The target was a bacterial SnoaL-like domain-containing protein, possibly a single domain of it.

Target sequence: MIGALVAKKALADSFDALNRHDLPRFMAAWRDDGVFIYPGEIPESGTFQGKSAVEGWFRRFFEQFPTIQFDVRDICVRNIFDVAGNNVVAVHWNIQLTNREGRVGQNSGVTVVSIARGKVLLVKDFIFDLGGNFRRNWSAP

Starting nanobody, numbered sequentially along the chain: QVQLQESGGGLVQAGGSLRLSCAVSGITVSTSHLYWYRQAPGKQRELVAIINISGYTFYADSAKGRFTISRDNTKNTVYLQMDNLKPEDTAVYYCNALKKSDRYWGQGTQVTVSS

Predicted starting complex, target first:
Amino acid sequence: MIGALVAKKALADSFDALNRHDLPRFMAAWRDDGVFIYPGEIPESGTFQGKSAVEGWFRRFFEQFPTIQFDVRDICVRNIFDVAGNNVVAVHWNIQLTNREGRVGQNSGVTVVSIARGKVLLVKDFIFDLGGNFRRNWSAP
Amino acid sequence: QVQLQESGGGLVQAGGSLRLSCAVSGITVSTSHLYWYRQAPGKQRELVAIINISGYTFYADSAKGRFTISRDNTKNTVYLQMDNLKPEDTAVYYCNALKKSDRYWGQGTQVTVSS
Repeated sequence: MIGALVAKKALADSFDALNRHDLPRFMAAWRDDGVFIYPGEIPESGTFQGKSAVEGWFRRFFEQFPTIQFDVRDICVRNIFDVAGNNVVAVHWNIQLTNREGRVGQNSGVTVVSIARGKVLLVKDFIFDLGGNFRRNWSAP
Repeated sequence: QVQLQESGGGLVQAGGSLRLSCAVSGITVSTSHLYWYRQAPGKQRELVAIINISGYTFYADSAKGRFTISRDNTKNTVYLQMDNLKPEDTAVYYCNALKKSDRYWGQGTQVTVSS
């Protein structure tokens, strides 16, 4: 069951797992057939199909950024009366990062999450600043 | 009011050791990302070490193998153990904390390594 309150709690818990570098807890919410889509024009950008590929992407994310601090601003739920565990949730966030070079970066975005039968099926990130600071945070050429 | 107060700096001979402390009040170290930075005269401030909220540690290449960051949650204190010190480690060392979106700096403690 993913009603509005449960969905908000579940998404807040997922972002807390990212803040803590808790990869097992973060991945436990994902379906085996889950898909992650990351924007931009860097090697880490693209579509990552399947739970194993998604886990690899987030492991790379944790390795690049010793500090990850999401600040969740808003959680919007498409179907507040859902009982089947099928929903869409939009999460508006700010982030502070410290990368492996010691660079402190800031950004904001929206993550749209599709949930099927209580687990994460699709995550698409929309990031506000994909410019030079975004590339430098990732140590991209 | 959040305060970070560094101590333990001083003059030490090359090859020696120092332990820096950062006493934290107003926030809890166990729920913060914690850092040591340093700045030598005429140089940019650089990252030395990180301990994140889950205890994961990271070290800049210049510190790897010689420096150890740690924390004591009961004393609300962050440490930097510096071993095998070199003259190029001479700098002001700053404690830094990130709690949610708010970043806090200490005033720094001087470390001077003589040859």

Every structure and every effect on binding described here was predicted by computation, not measured.

The first mutant carried I53Q in CDR2 of the nanobody, and its predicted binding was reduced. Ile53 had rested against the target's Asn19 and Arg20, which lie in a helix. Glutamine traded that packing for a hydrogen bond to the Asn19 backbone. Polar groups must shed water to make such bonds, so this one probably did not repay the lost nonpolar contact. The starting design remained the baseline.

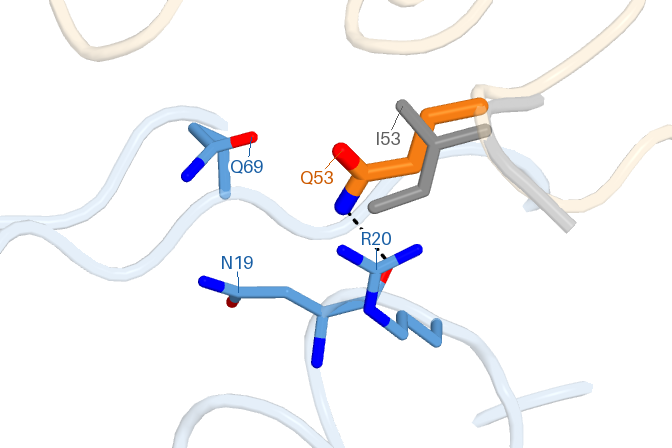
I53Q, with the old side chain in gray, the new one in orange and the target's Asn19, Arg20 and Gln69 in blue. Only one of the repeated predictions is pictured each time, with dashes for its possible hydrogen bonds; the description keeps to bonds found in a majority of the models.

Pairing L98I with K100M in CDR3 produced a large predicted loss. Leu98 had lain against the target's strand residues Gln69 and Gln96, while Lys100 only grazed Gln69. The mutant could not be placed reliably on the target, so there were no new contacts to interpret and no way to divide the blame.

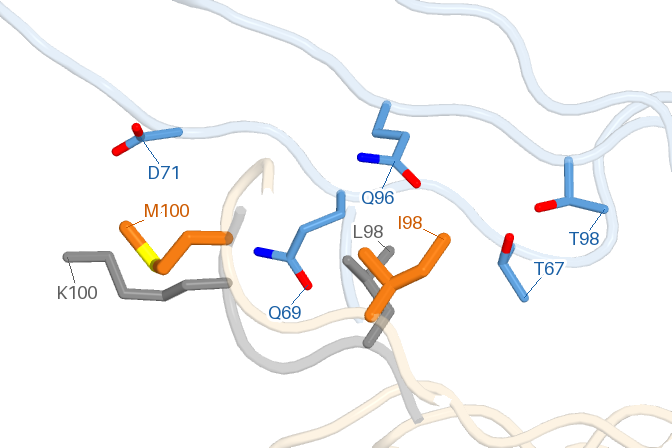
L98I and K100M near the target's Thr67, Gln69, Asp71, Gln96 and Thr98.

H33F in CDR1, together with R103G in CDR3, was expected to hurt binding severely. His33 had contacted the target's Thr67 and Gln69, hydrogen bonding to the latter, and Arg103 had leaned on the target's Val104. Phenylalanine lacks histidine's polar nitrogens and glycine has no side chain, so either could have mattered, but the modelled complex was too uncertain to tell.

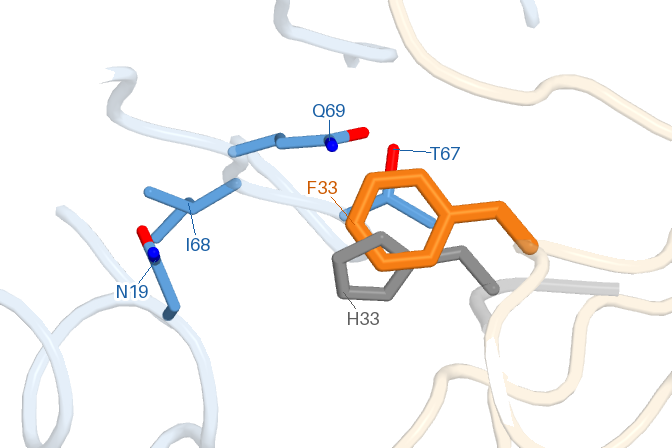
H33F beside the target's Asn19, Thr67, Ile68 and Gln69.

With I53L and L98H, predicted binding was improved. Leu53 kept contact with the target's Arg20, though not Asn19, and His98 lay against Gln69 and Gln96 as leucine had. Elsewhere, the nanobody's Tyr56 gained contact with the target's His21, and its Arg103 formed a hydrogen bond to the target's Thr98. A polar ring may suit a site between glutamines, but neither substitution could be credited alone. Both entered the baseline.

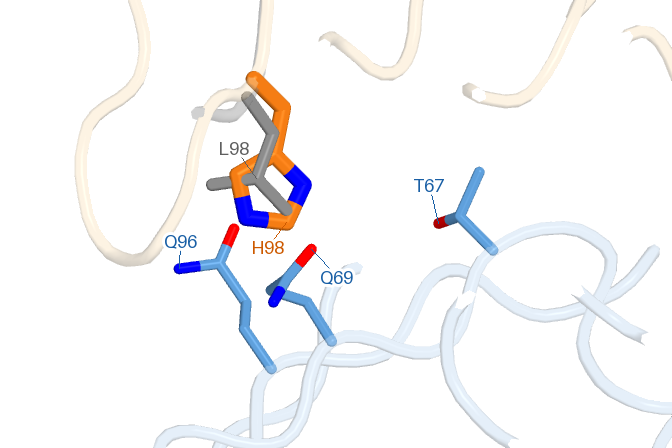
L98H with the target's Thr67, Gln69 and Gln96.

S54R in CDR2 gave a predicted loss. Ser54 had touched the target's Arg20 and hydrogen bonded to its backbone. Arginine reached further, contacting Arg20, bonding to the His21 backbone and forming a salt bridge with Asp22. The nanobody's Asn52 and Leu53 also gained contacts, but its Tyr56 came away from the target's Pro66. Exposed salt bridges often contribute little, and fitting a long, positive side chain beside Arg20 may have cost more than it returned.

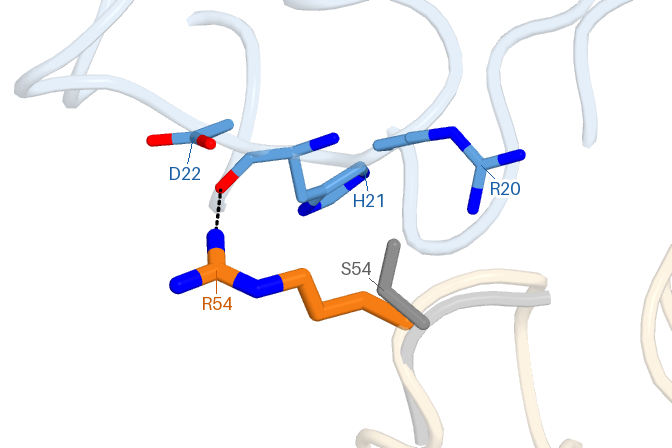
S54R alongside the target's Arg20, His21 and Asp22.

The next mutant combined L53V and H98K, and predicted binding was greatly reduced. Leu53 had been in contact with the target's Arg20, and His98 with Gln69 and Gln96. Valine has less reach than leucine, and lysine replaces a flat ring with a flexible, charged chain. Without a dependable binding arrangement, these remained only possible causes.

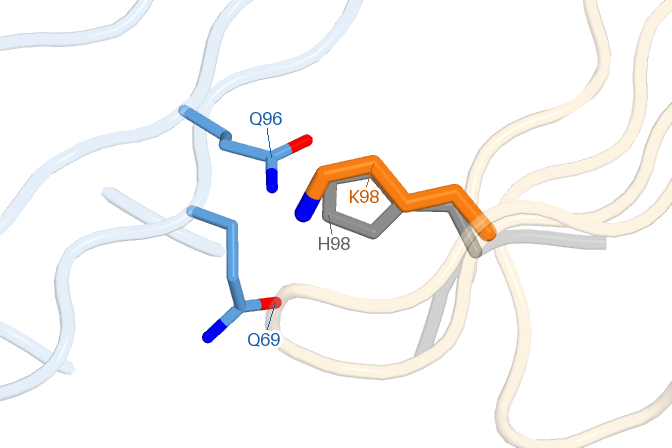
H98K near the target's Gln69 and Gln96.

Y35H in CDR1 brought a predicted gain. Tyr35 had pressed against the target's Thr67 and Thr98 and hydrogen bonded to both, whereas histidine retained only the bond to Thr67. The shorter list of contacts did not explain the gain, though a smaller polar ring may have sat more comfortably against this strand surface. His35 was carried into the baseline.

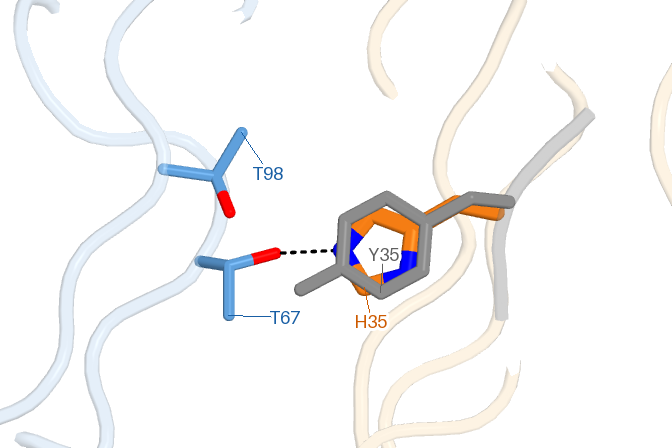
Y35H facing the target's Thr67 and Thr98.

A large predicted loss followed N52Y and L53E in CDR2. In the baseline, Asn52 lightly brushed the target's Asn19, Arg20, His21 and Pro66, and Leu53 rested on Arg20. Tyrosine may have been too bulky for that space, and glutamate put a charge where a nonpolar side chain had served. No trustworthy complex emerged to distinguish these possibilities.

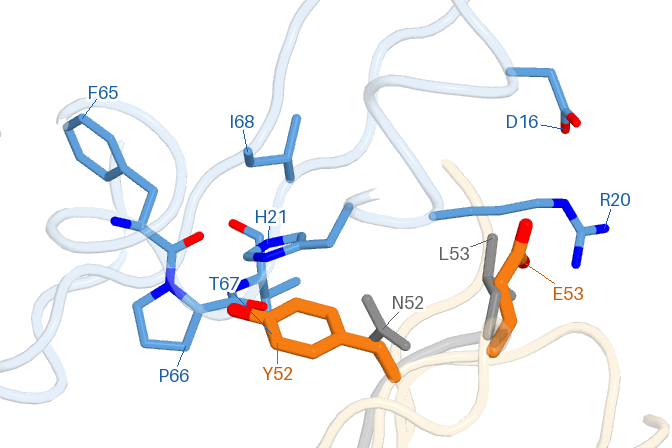
N52Y and L53E laid onto the earlier design's pose, with the target's Asp16, Arg20, His21, Phe65, Pro66, Thr67 and Ile68.

S54G was expected to help binding. Glycine gave up serine's packing and hydrogen bond at the target's Arg20, leaving only a glancing contact, while the nanobody's Asn52 gained a hydrogen bond to the Pro66 backbone. The arginine mutant had made that bond too, so it was unlikely to be the whole explanation. Glycine's small size and backbone freedom may have let CDR2 settle with less strain. Gly54 joined the baseline.

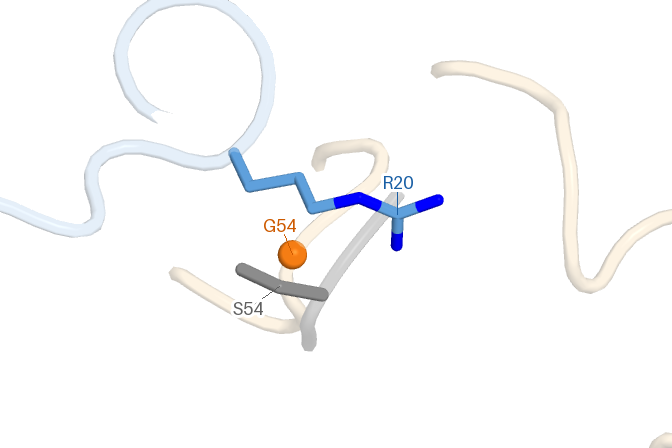
S54G next to the target's Arg20.

D102E in CDR3 left predicted binding essentially unchanged. Asp102 had only skimmed the target's Gln96, and glutamate made no lasting contact. Lengthening a peripheral side chain while keeping its charge apparently mattered little, and the baseline kept aspartate.

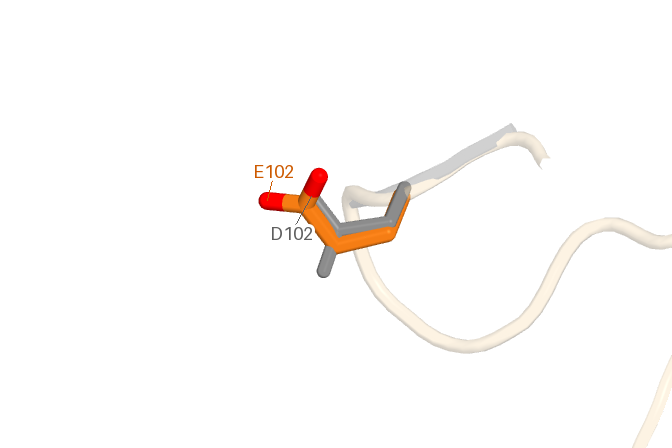
D102E, with no target residue close enough to be drawn.

For H35Y combined with L53M, predicted binding was reduced. Tyr35 recovered its packing and hydrogen bonds with the target's Thr67 and Thr98, and Met53 contacted Asn19 and Arg20, as Leu53 did in this baseline. However, the nanobody's His33 lost a hydrogen bond to the backbone of the target's Ile68. The larger ring may have disturbed His33, consistent with the earlier preference for His35, although methionine's share was unknown.

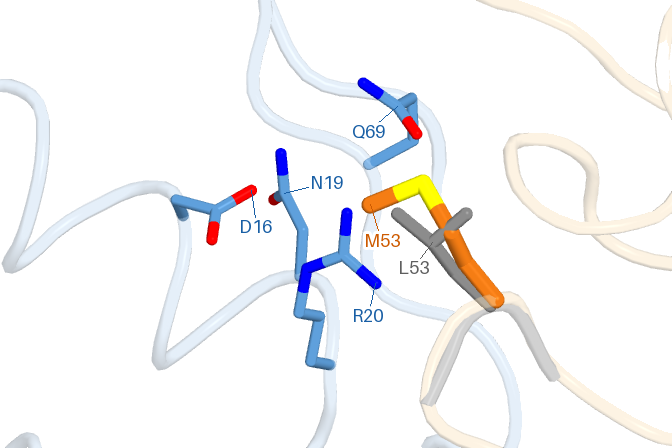
L53M among the target's Asp16, Asn19, Arg20 and Gln69.

R103Y made no appreciable difference to predicted binding. In this baseline, Arg103 hydrogen bonded to the target's Gln96 and lay against Val104. Tyrosine rested on both residues, and the nanobody's His98 picked up a hydrogen bond to Gln96. A positive charge therefore seemed dispensable when another large side chain covered the site. Arg103 was retained.

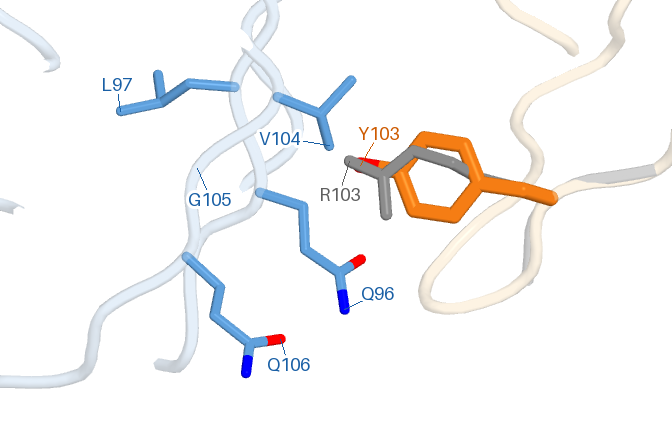
R103Y with the target's Gln96, Leu97, Val104, Gly105 and Gln106.

Y56D in CDR2 was expected to hurt binding. The tyrosine ring had covered the target's loop residues His21 and Pro66, whereas aspartate only just reached His21. New hydrogen bonds, from the nanobody's Tyr37 to the target's Gly102 backbone and from its Arg103 to the target's Thr98, did not compensate. Lost ring contact, the added negative charge or both could have been responsible.

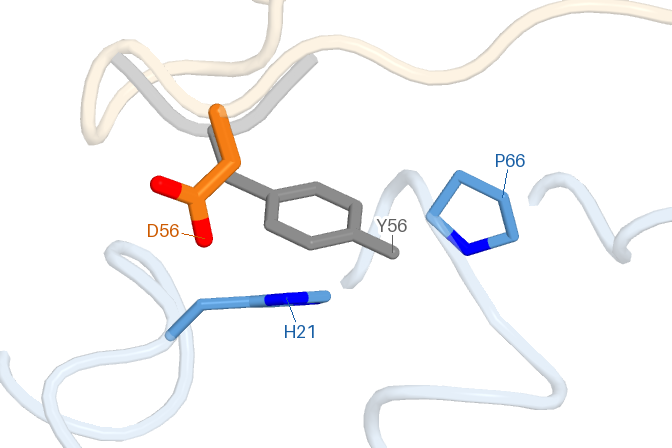
Y56D beside the target's His21 and Pro66.

S101R and R103G together caused a large predicted loss. The backbone of Ser101 had hydrogen bonded to the target's Gln96, but Arg101 instead contacted Asn94 and bonded to Gln106. Gly103 kept neither of arginine's contacts with Gln96 and Val104. The nanobody's His98 exchanged its packing against Gln69 and Gln96 for contact with Val104 and a hydrogen bond to Gln96, and its Tyr37 bonded to the target's Gly102 backbone. CDR3 seemed to have settled less favorably, through either substitution or both.

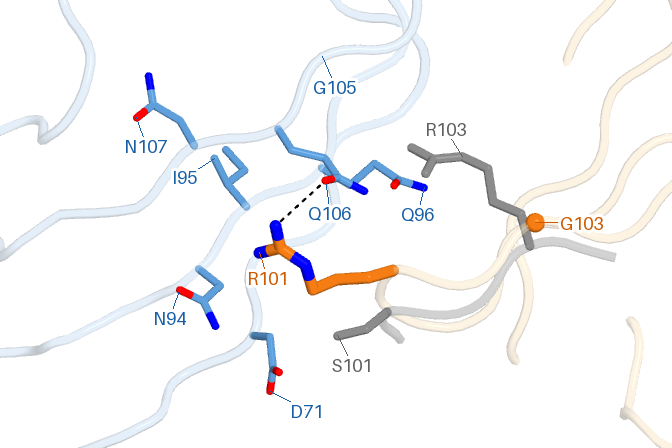
S101R and R103G near the target's Asp71, Asn94, Ile95, Gln96, Gly105, Gln106 and Asn107.

With Y56T and R103H, predicted binding stayed about the same, and so did the baseline. Thr56 lost tyrosine's contact with the target's Pro66 and scarcely met His21. His103 preserved the hydrogen bond to Gln96 but not the contact with Val104. Unless the substitutions offset each other, the ring at position 56 was not essential, which suggested that aspartate's charge had contributed to the earlier loss.

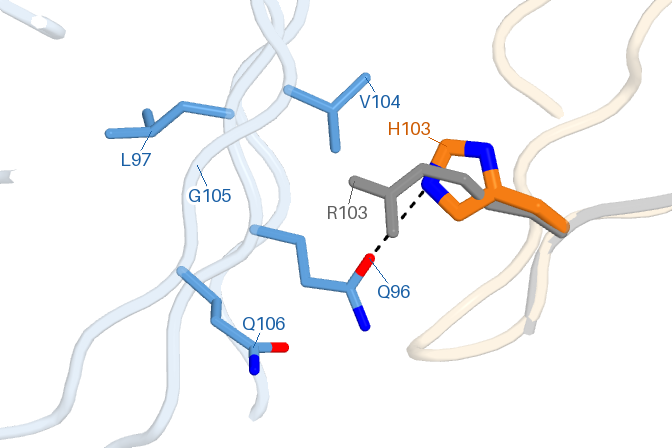
R103H with the target's Gln96, Leu97, Val104, Gly105 and Gln106.

F58Y in CDR2, paired with R103A, was expected to hurt binding badly. Tyr58 kept phenylalanine's contacts with the target's Pro66 and Arg100 and added a hydrogen bond to the Arg100 backbone. Ala103 had no persistent contact, the nanobody's His98 left Gln69 and touched Val104, and its Ser101 lost the bond to Gln96. The resemblance to the S101R and R103G mutant pointed toward the shortened side chain at position 103, without clearing Tyr58.

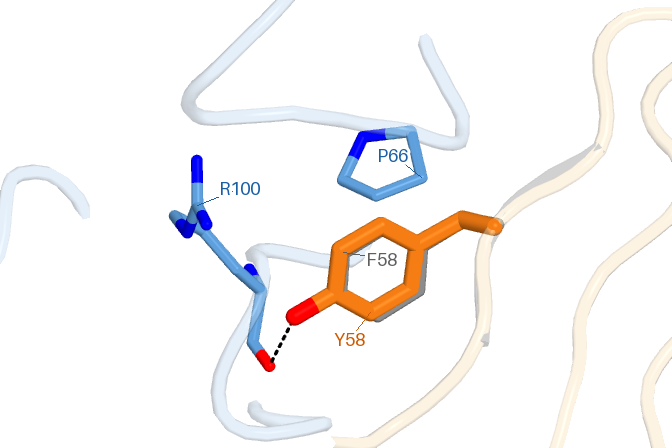
F58Y against the target's Pro66 and Arg100.

H33F on its own produced a large predicted loss. His33 had lain against the target's Thr67 and Gln69 while hydrogen bonding to Gln69 and the Ile68 backbone. Phenylalanine touched all of these and Asn19, but could make neither bond. The nanobody's Ile50 gained contact with the target's Thr98, Asn52 moved from the Pro66 backbone to Arg20 and His21, and His98 lost Gln69. Histidine's polar ring probably fixed the nanobody's position on this strand in a way that extra packing could not.

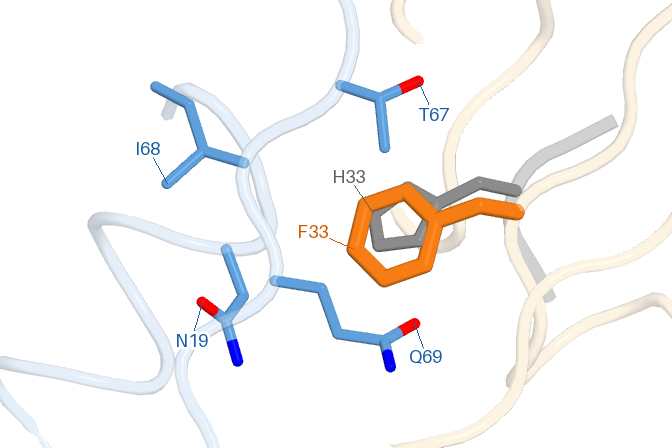
H33F with the target's Asn19, Thr67, Ile68 and Gln69.

After F58L, predicted binding was greatly reduced. Leucine still contacted the target's Pro66 and Arg100, and hydrogen bonds appeared from the nanobody's Tyr37 to the target's Gly102 backbone and from its Asn52 to His21. These contacts did not account for the loss. Aromatic rings stack well against proline and arginine, so leucine may have met the same partners less effectively. The baseline kept Phe58.

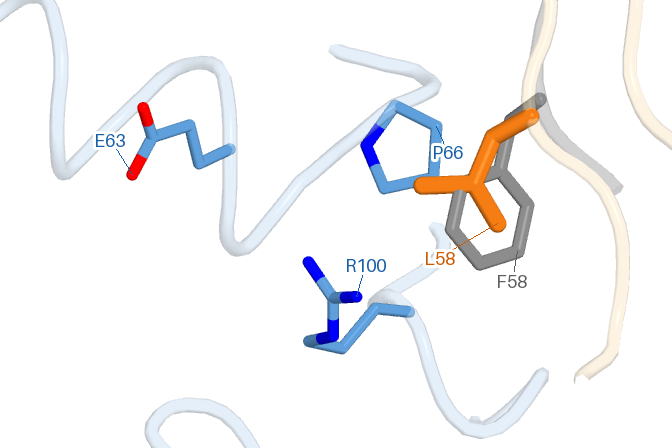
F58L near the target's Glu63, Pro66 and Arg100.

The best design overall carried Y35H, I53L, S54G and L98H. Its predicted binding was greatly improved over the start, and its interface was modelled with confidence.

Final sequence: QVQLQESGGGLVQAGGSLRLSCAVSGITVSTSHLHWYRQAPGKQRELVAIINLGGYTFYADSAKGRFTISRDNTKNTVYLQMDNLKPEDTAVYYCNAHKKSDRYWGQGTQVTVSS

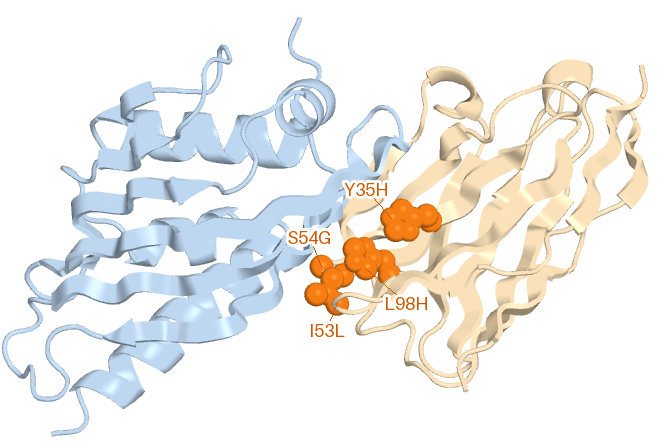
The whole final complex, with the target in pale blue, the nanobody in pale orange and the side chains that differ from the start as orange spheres.

Against this target, the predictions favored compact polar rings along the strands. The nanobody's His33 bonded to Gln69 and the Ile68 backbone, His35 bonded to Thr67, and His98 lay against Gln69 and Gln96, although its benefit was never separated from that of Leu53. Nearby, the Ser101 backbone and Arg103 both engaged Gln96. Position 103 appeared to need a substantial side chain but no charge: tyrosine was tolerated, as was histidine alongside Y56T, while every mutant with glycine or alanine there, always paired with another substitution, showed a large predicted loss.

In CDR2, the predictions favored phenylalanine at position 58 against the target's Pro66 and Arg100, nonpolar leucine at 53 against Asn19 and Arg20, and glycine at 54, with Asn52 bonding to the Pro66 backbone. Tyr56 covered His21 and Pro66 but seemed more replaceable, and Ile50 and the framework's Leu47 added contact with the target's Pro66 and Gly102, respectively. The predictions argued against phenylalanine at 33, tyrosine at 35, glutamine at 53, arginine at 54, aspartate at 56 and leucine at 58. Side chains that fitted their sites tended to fare better than those that simply added contacts.